Biochemist: An arginine flanked by tyrosine and glutamine stands out on a helix of our target, a core-binding (CB) domain-containing protein from Pseudomonadota.

The target sequence is: MTKQRLLDQVRDRIRTLHYSIRTEQAYVGWIKRFILYNNKKHPKDMGKLEIEAFLTHLAVKRNVSAGTQNQALNSILFLYRQVLNKGGRGVRSP

The starting antibody Fv is: VH: QVQLQQPGAELVQPGTSVRLSCKASGYDFELYDMHWVKQRPGQGLEWIGEILPLFTRKNYNEKFKTKATLTVDKSSSTAYMQLSSLTSEDSAVYYCTRGYDPNTLLDYWGQGTLVTVSA VL: DIQMTQSPASLSASVGETVTITCRASGNIDYLLAWYQQKQGKSPQLLVYNTKYLEDGVPSRFSGSESGTQYSLKINSLQPEDFGSYYCQHINNQSLTFGSGTKLELK

Computed backbone of the complex, before any changes:
Amino acid sequence: MTKQRLLDQVRDRIRTLHYSIRTEQAYVGWIKRFILYNNKKHPKDMGKLEIEAFLTHLAVKRNVSAGTQNQALNSILFLYRQVLNKGGRGVRSP
Amino acid sequence: QVQLQQPGAELVQPGTSVRLSCKASGYDFELYDMHWVKQRPGQGLEWIGEILPLFTRKNYNEKFKTKATLTVDKSSSTAYMQLSSLTSEDSAVYYCTRGYDPNTLLDYWGQGTLVTVSA
Amino acid sequence: DIQMTQSPASLSASVGETVTITCRASGNIDYLLAWYQQKQGKSPQLLVYNTKYLEDGVPSRFSGSESGTQYSLKINSLQPEDFGSYYCQHINNQSLTFGSGTKLELK
Repeated sequence: MTKQRLLDQVRDRIRTLHYSIRTEQAYVGWIKRFILYNNKKHPKDMGKLEIEAFLTHLAVKRNVSAGTQNQALNSILFLYRQVLNKGGRGVRSP
Repeated sequence: QVQLQQPGAELVQPGTSVRLSCKASGYDFELYDMHWVKQRPGQGLEWIGEILPLFTRKNYNEKFKTKATLTVDKSSSTAYMQLSSLTSEDSAVYYCTRGYDPNTLLDYWGQGTLVTVSA
Repeated sequence: DIQMTQSPASLSASVGETVTITCRASGNIDYLLAWYQQKQGKSPQLLVYNTKYLEDGVPSRFSGSESGTQYSLKINSLQPEDFGSYYCQHINNQSLTFGSGTKLELK
């Protein structure tokens, strides 16, 4: 069985949950940036410290707004909640 | 199995404070926002606020910003809401409920705690 | 802040009837609307999310829809277990807002 790429799993889950294309684009973008910021370390091997460091980087070095920081956090939490199955929900459609 | 356990009732005196508890189980407590909702008898639902345990990130309905204080104890997977300066207007059922995602779907609810502020 | 105007406040209906409950948003909420059911003496339960998608275990007689800023919950062929209160809910980045509620009572 060929392992599906992590970002494709994110897209598939977003679509299954019926989120908008705008939400999909934002979430995939933030998750990619989070992984790249952490030297392409797999998110299953990351946690609170890596998330905190990334959000601090956004706030301090990139001067992003509180609203943008919340979007980034929500995107990363979605990855852990719904794709890595840490207390995730089942399929909600059709 | 996700469960949110709340005490059934609290009888309190005006002018005092009360701390309501919500013990979570069956999921990763730190990764989900905990919301608090007020419902006076025969009335609708009012959102009080939320807390994300992972970073202790809080967000309050402006109406409740001086009334309610949200905290968590991560080691016991328990969320708390303290209500201060109690009046009869605070007599209500208070629910904790789990939320997640930017859509904030409140998918699991506690049984509610009935707070009665005695006159 | 966006206000949600829910109507009707109360509604009497018989088993087997079809009813519609509405929420009107004061501005654009981008389909981010949920519906909750609260049976007498119980906690609310999530029924519909993102305007029209049913939570797991919700019967197909429930349906959600939108037209502009008006959001509707339709219940086809009411069952005895459907009586109770219904609330819409939306969220923005700063707050979560419930509609005022609709009490659905057996005629």

Structural biologist: The structures and outcomes here are all computed, with nothing measured. Numbering is sequential along each chain. The starting Fv, our first parent sequence, has no reliably predicted placement.

Biochemist: What does heavy-chain F55→E/P102→V do?

Structural biologist: The modelled interface deteriorates. These edits sit in CDR-H2 and CDR-H3, but neither parent nor candidate docks convincingly, so contacts cannot explain why.

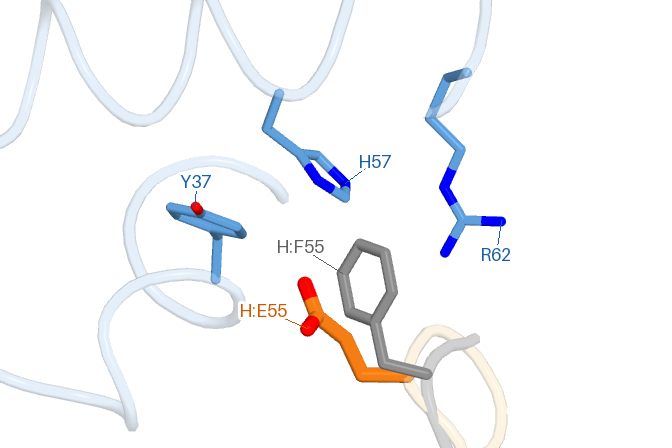
Heavy-chain F55→E near target Y37, H57 and R62, with the old binder overlaid on the new pose (old side chain gray, new orange, target blue). These views use one predicted model apiece and draw its polar contacts as dashes; the text goes by what most predictions agree on, which may be fewer bonds.

Biochemist: And heavy-chain L31→W?

Structural biologist: The modelled interface improves, making this the parent sequence. A defined pose emerges, with the CDR-H1 tryptophan against target I51, L77, Y80 and K86 and its backbone hydrogen-bonded to R81. Its broad ring probably fills this largely hydrophobic patch better than leucine.

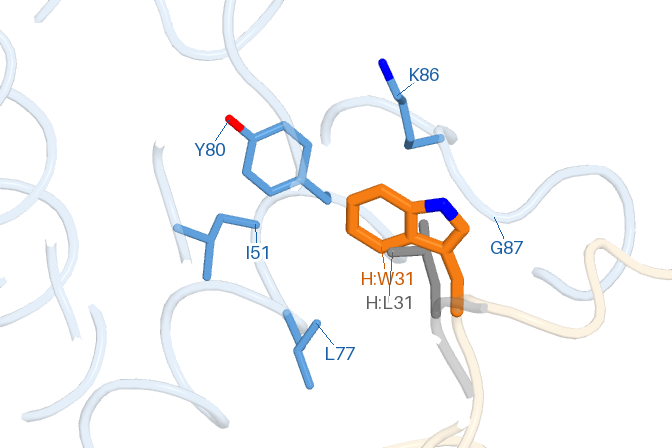
Heavy-chain L31→W with target I51, L77, Y80 and K86.

Biochemist: What about heavy-chain N103→S/light-chain Y53→R?

Structural biologist: This candidate's modelled interface deteriorates, and its placement becomes uncertain. Light-chain Y53 rests against target H18 in the parent, while heavy-chain N103 has no consistent partner. Neither edit can be blamed alone.

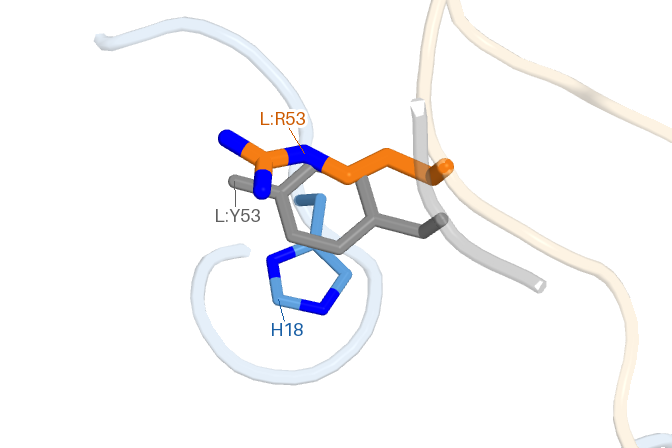
Light-chain Y53→R beside target H18.

Biochemist: And heavy-chain D33→W/P102→K?

Structural biologist: The modelled interface improves greatly, and both edits enter the parent sequence. The old residues only graze the target. Now W33 in CDR-H1 meets target L73 and hydrogen-bonds to N74, while K102 in CDR-H3 lies against target Y27. Among other rearrangements, heavy-chain L52 gains target L73 and L77. Greater hydrophobic burial may explain the pair's effect.

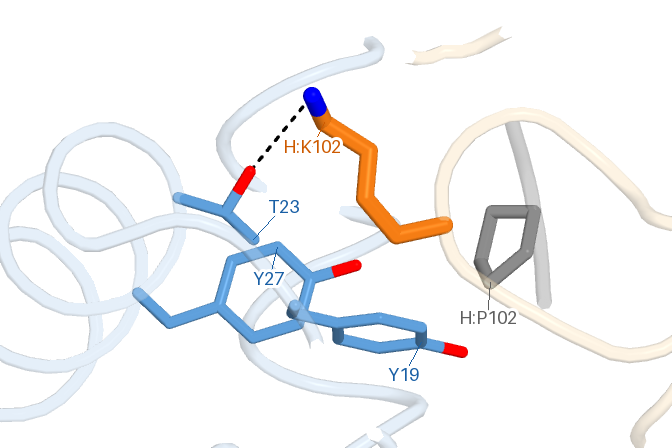
Heavy-chain P102→K near target Y19, T23 and Y27, with the old binder overlaid on the new pose.

Biochemist: How does heavy-chain Y32→T fare?

Structural biologist: The modelled interface is about the same, so the parent stays. Threonine loses most of tyrosine's packing against target R81, but rearranged CDR-H3 contacts may compensate.

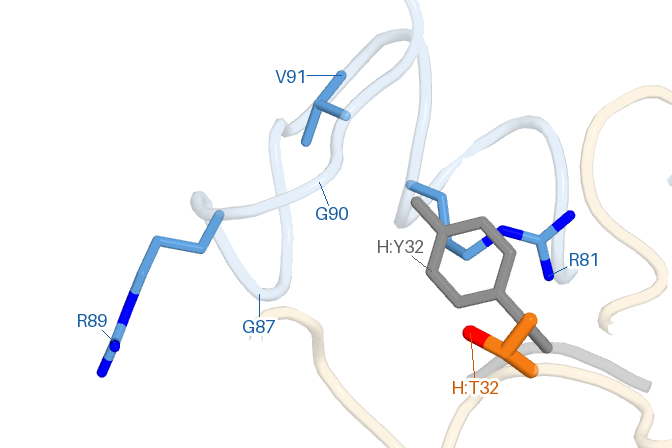
Heavy-chain Y32→T near target R81 and G87.

Biochemist: And heavy-chain Y27→G/light-chain N93→S?

Structural biologist: Together they make the modelled interface deteriorate. Heavy-chain position 27 loses its backbone hydrogen bond to target R89. In CDR-L3, asparagine contacts target N70 and Q71 and hydrogen-bonds to N74, which the shorter serine scarcely reaches. Either loss could matter.

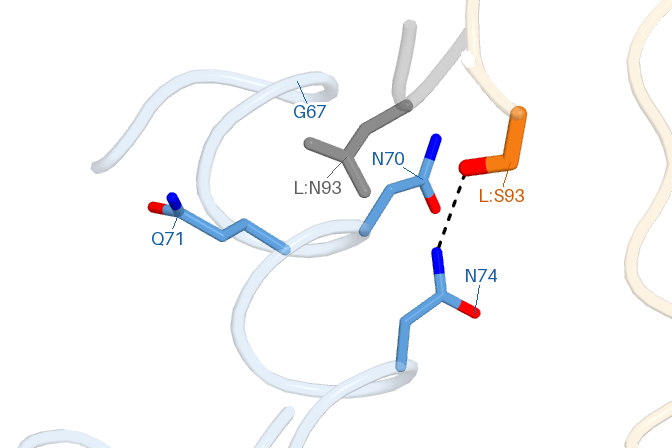
Light-chain N93→S with target N70, Q71 and N74.

Biochemist: What happens with heavy-chain W31→R?

Structural biologist: The modelled interface deteriorates sharply. Arginine keeps the contacts with target R81 but loses I51, L77, Y80, K86 and G87, and the pose shifts. A flexible, charged side chain seems a poor substitute for the ring.

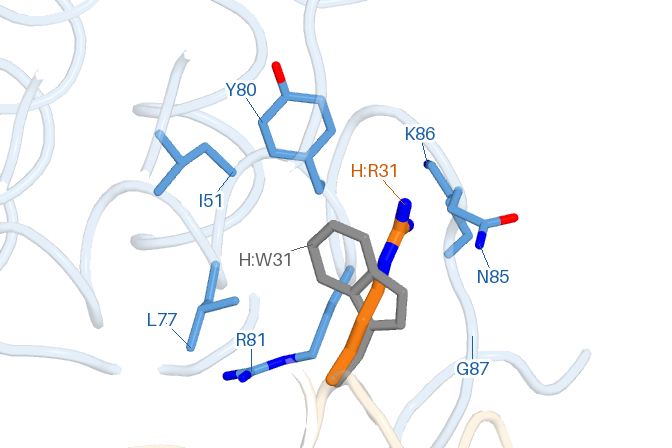
Heavy-chain W31→R with target I51, L77, Y80 and R81.

Biochemist: And light-chain Q94→E?

Structural biologist: The modelled interface holds steady, and the parent keeps glutamine. Both similarly shaped residues touch target G67 and hydrogen-bond to its backbone.

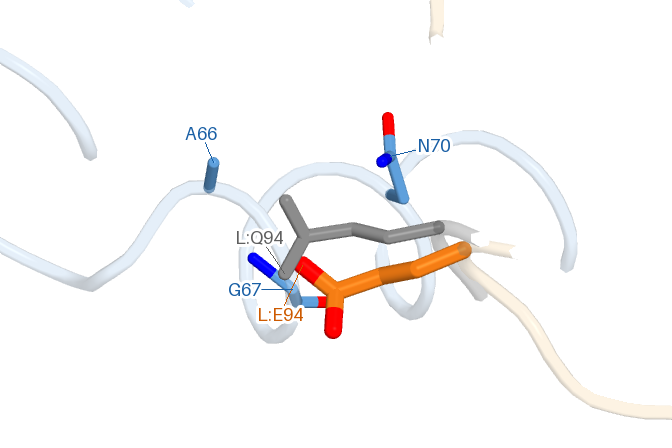
Light-chain Q94→E near target A66, G67 and N70.

Biochemist: What about light-chain D30→K?

Structural biologist: Little changes in the modelled interface, so aspartate stays. This CDR-L1 position loses a hydrogen bond to target S20 and most contact with R22, suggesting that both are dispensable.

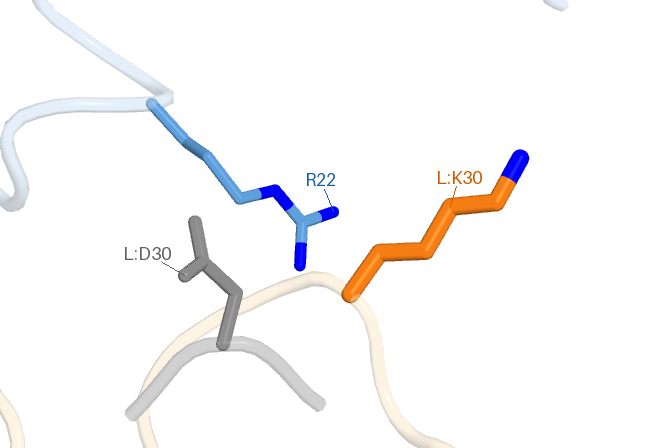
Light-chain D30→K near target R22, with the old binder overlaid on the new pose.

Biochemist: And heavy-chain D28→S/D101→E?

Structural biologist: The modelled interface improves, giving a new parent sequence. S28 trades aspartate's bonds with target G88 and R89, including a salt bridge, for hydrogen bonds to the K86 and G87 backbone. Heavy-chain E101 retains target F78 and the R81 salt bridge, switching its hydrogen bond from Y19 to Q82. The altered lengths may fit better, though neither edit is isolated.

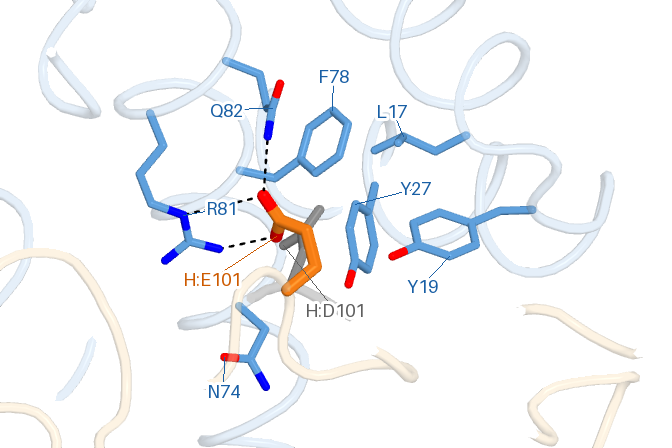
Heavy-chain D101→E with target Y19, F78, R81 and Q82.

Biochemist: How about heavy-chain L54→I/light-chain D30→S?

Structural biologist: The modelled interface stays level, and neither edit is kept. Isoleucine still touches target K48 and adds a backbone hydrogen bond. Serine releases target S20 and R22, perhaps offset by light-chain Y31 engaging target Y19 and S20.

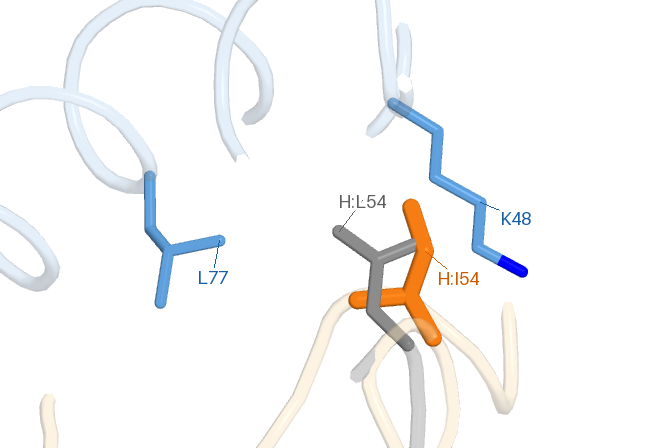
Heavy-chain L54→I near target K48 and L77.

Biochemist: And heavy-chain Y100→N/light-chain Y53→R?

Structural biologist: This candidate's modelled interface is comparable, so the parent stands. Arginine meets target H18 as tyrosine does. Asparagine keeps only packing with target R92, losing L17, V91 and Q82, while heavy-chain E101 exchanges its salt bridge for target L17 and Y19. The contacts don't clearly explain why this costs so little.

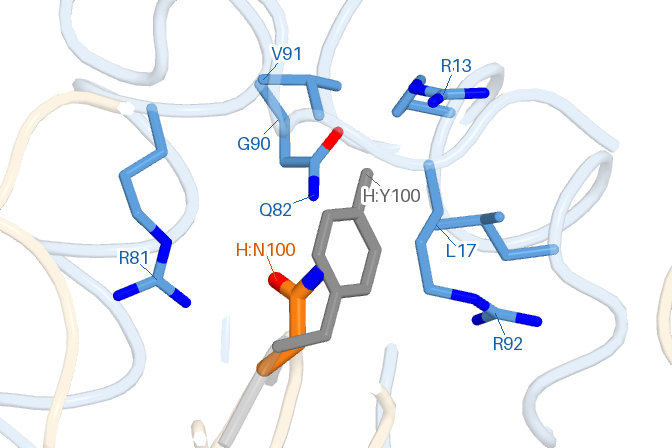
Heavy-chain Y100→N with target L17, Q82, V91 and R92.

Biochemist: What does heavy-chain Y32→K/L52→K do?

Structural biologist: The modelled interface deteriorates severely, leaving no dependable pose. In the parent, Y32 contacts target R81 and G87, and heavy-chain L52 covers target L73 and L77. Positive charge could be unwelcome beside the arginine, against the leucines, or both.

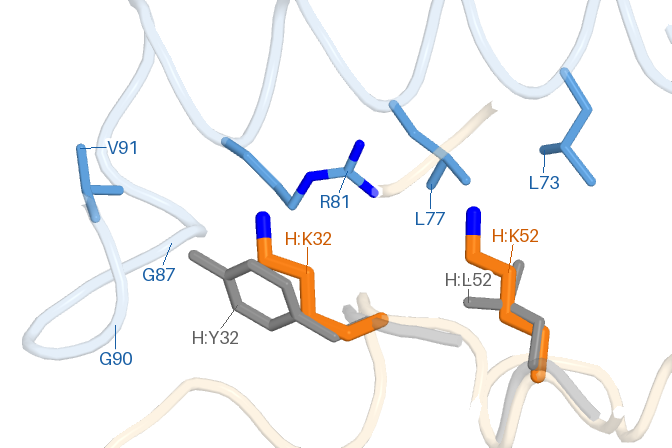
Heavy-chain Y32→K/L52→K overlaid on the parent's pose, near target L73, L77, R81 and G87.

Biochemist: And light-chain Q94→T?

Structural biologist: The modelled interface is essentially unchanged, and glutamine remains. Its packing against target G67 gives way to glancing contacts with A66, G67 and N70. This position appears tolerant.

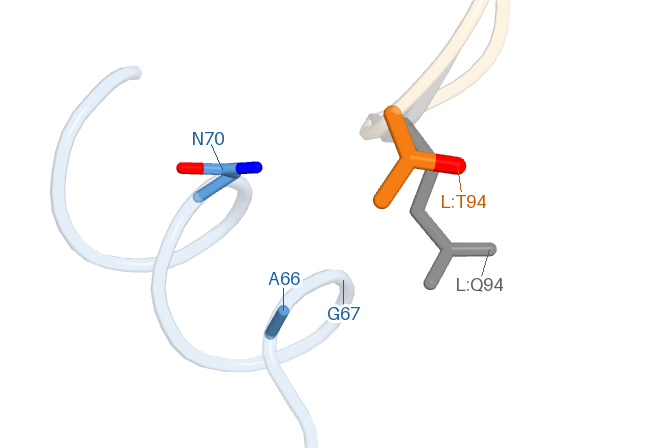
Light-chain Q94→T near target A66, G67 and N70.

Biochemist: What about heavy-chain W31→I?

Structural biologist: Here the modelled interface deteriorates. Isoleucine retains target L77 and R81 but misses I51, Y80 and K86. Like the starting leucine, it suggests that hydrophobicity without breadth is insufficient.

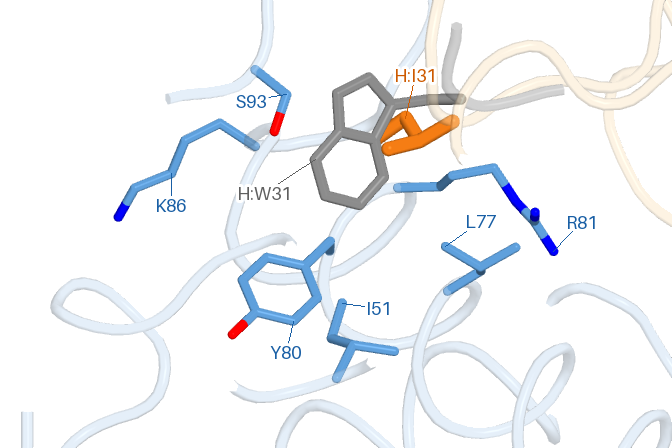
Heavy-chain W31→I with target I51, L77, Y80, R81 and K86.

Biochemist: And heavy-chain F55→L/T104→A?

Structural biologist: The modelled interface improves, and both edits are kept. Leucine in CDR-H2 retains target E52 and L73 while losing K48 and I51. Alanine in CDR-H3 drops a faint contact with target Y19. These losses don't explain the gain.

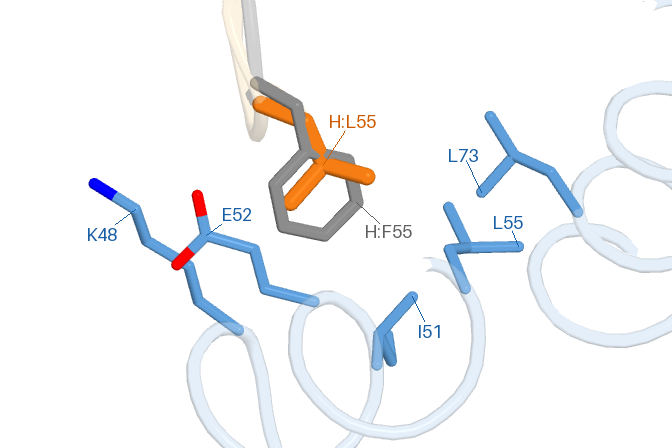
Heavy-chain F55→L with target K48, I51, E52 and L73.

Biochemist: Which candidate is best overall?

Structural biologist: That one, whose modelled interface is confidently predicted and greatly improved over the start. It carries heavy-chain D28→S/L31→W/D33→W/F55→L/D101→E/P102→K/T104→A, with the light chain unchanged.

Its sequence is: VH: QVQLQQPGAELVQPGTSVRLSCKASGYSFEWYWMHWVKQRPGQGLEWIGEILPLLTRKNYNEKFKTKATLTVDKSSSTAYMQLSSLTSEDSAVYYCTRGYEKNALLDYWGQGTLVTVSA VL: DIQMTQSPASLSASVGETVTITCRASGNIDYLLAWYQQKQGKSPQLLVYNTKYLEDGVPSRFSGSESGTQYSLKINSLQPEDFGSYYCQHINNQSLTFGSGTKLELK

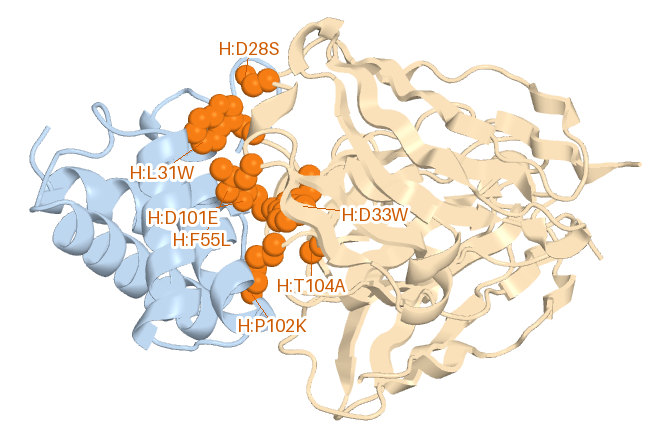
The final complex, with the target pale blue, the binder pale orange and side chains differing from the start as orange spheres.

Biochemist: So what does this target want from a binder?

Structural biologist: The predictions most clearly favor a broad aromatic, tryptophan, at heavy-chain 31, against target I51, L77, Y80 and R81. Beside it, they favor hydrophobic cover of target L73 and L77 from heavy-chain W33, L52 and L55, although that evidence comes from paired edits.

Around this core, the preferred models use polar side chains: heavy-chain S28 for the target K86 backbone, acidic heavy-chain E101 for target R81 and Q82, and light-chain N93 for target N70 and N74. Light-chain 30 and 94 look permissive. The predictions argue against aliphatic or charged replacements at heavy-chain 31, lysines at heavy-chain 32 and 52 together, and shortening heavy-chain Y27 and light-chain N93 at once.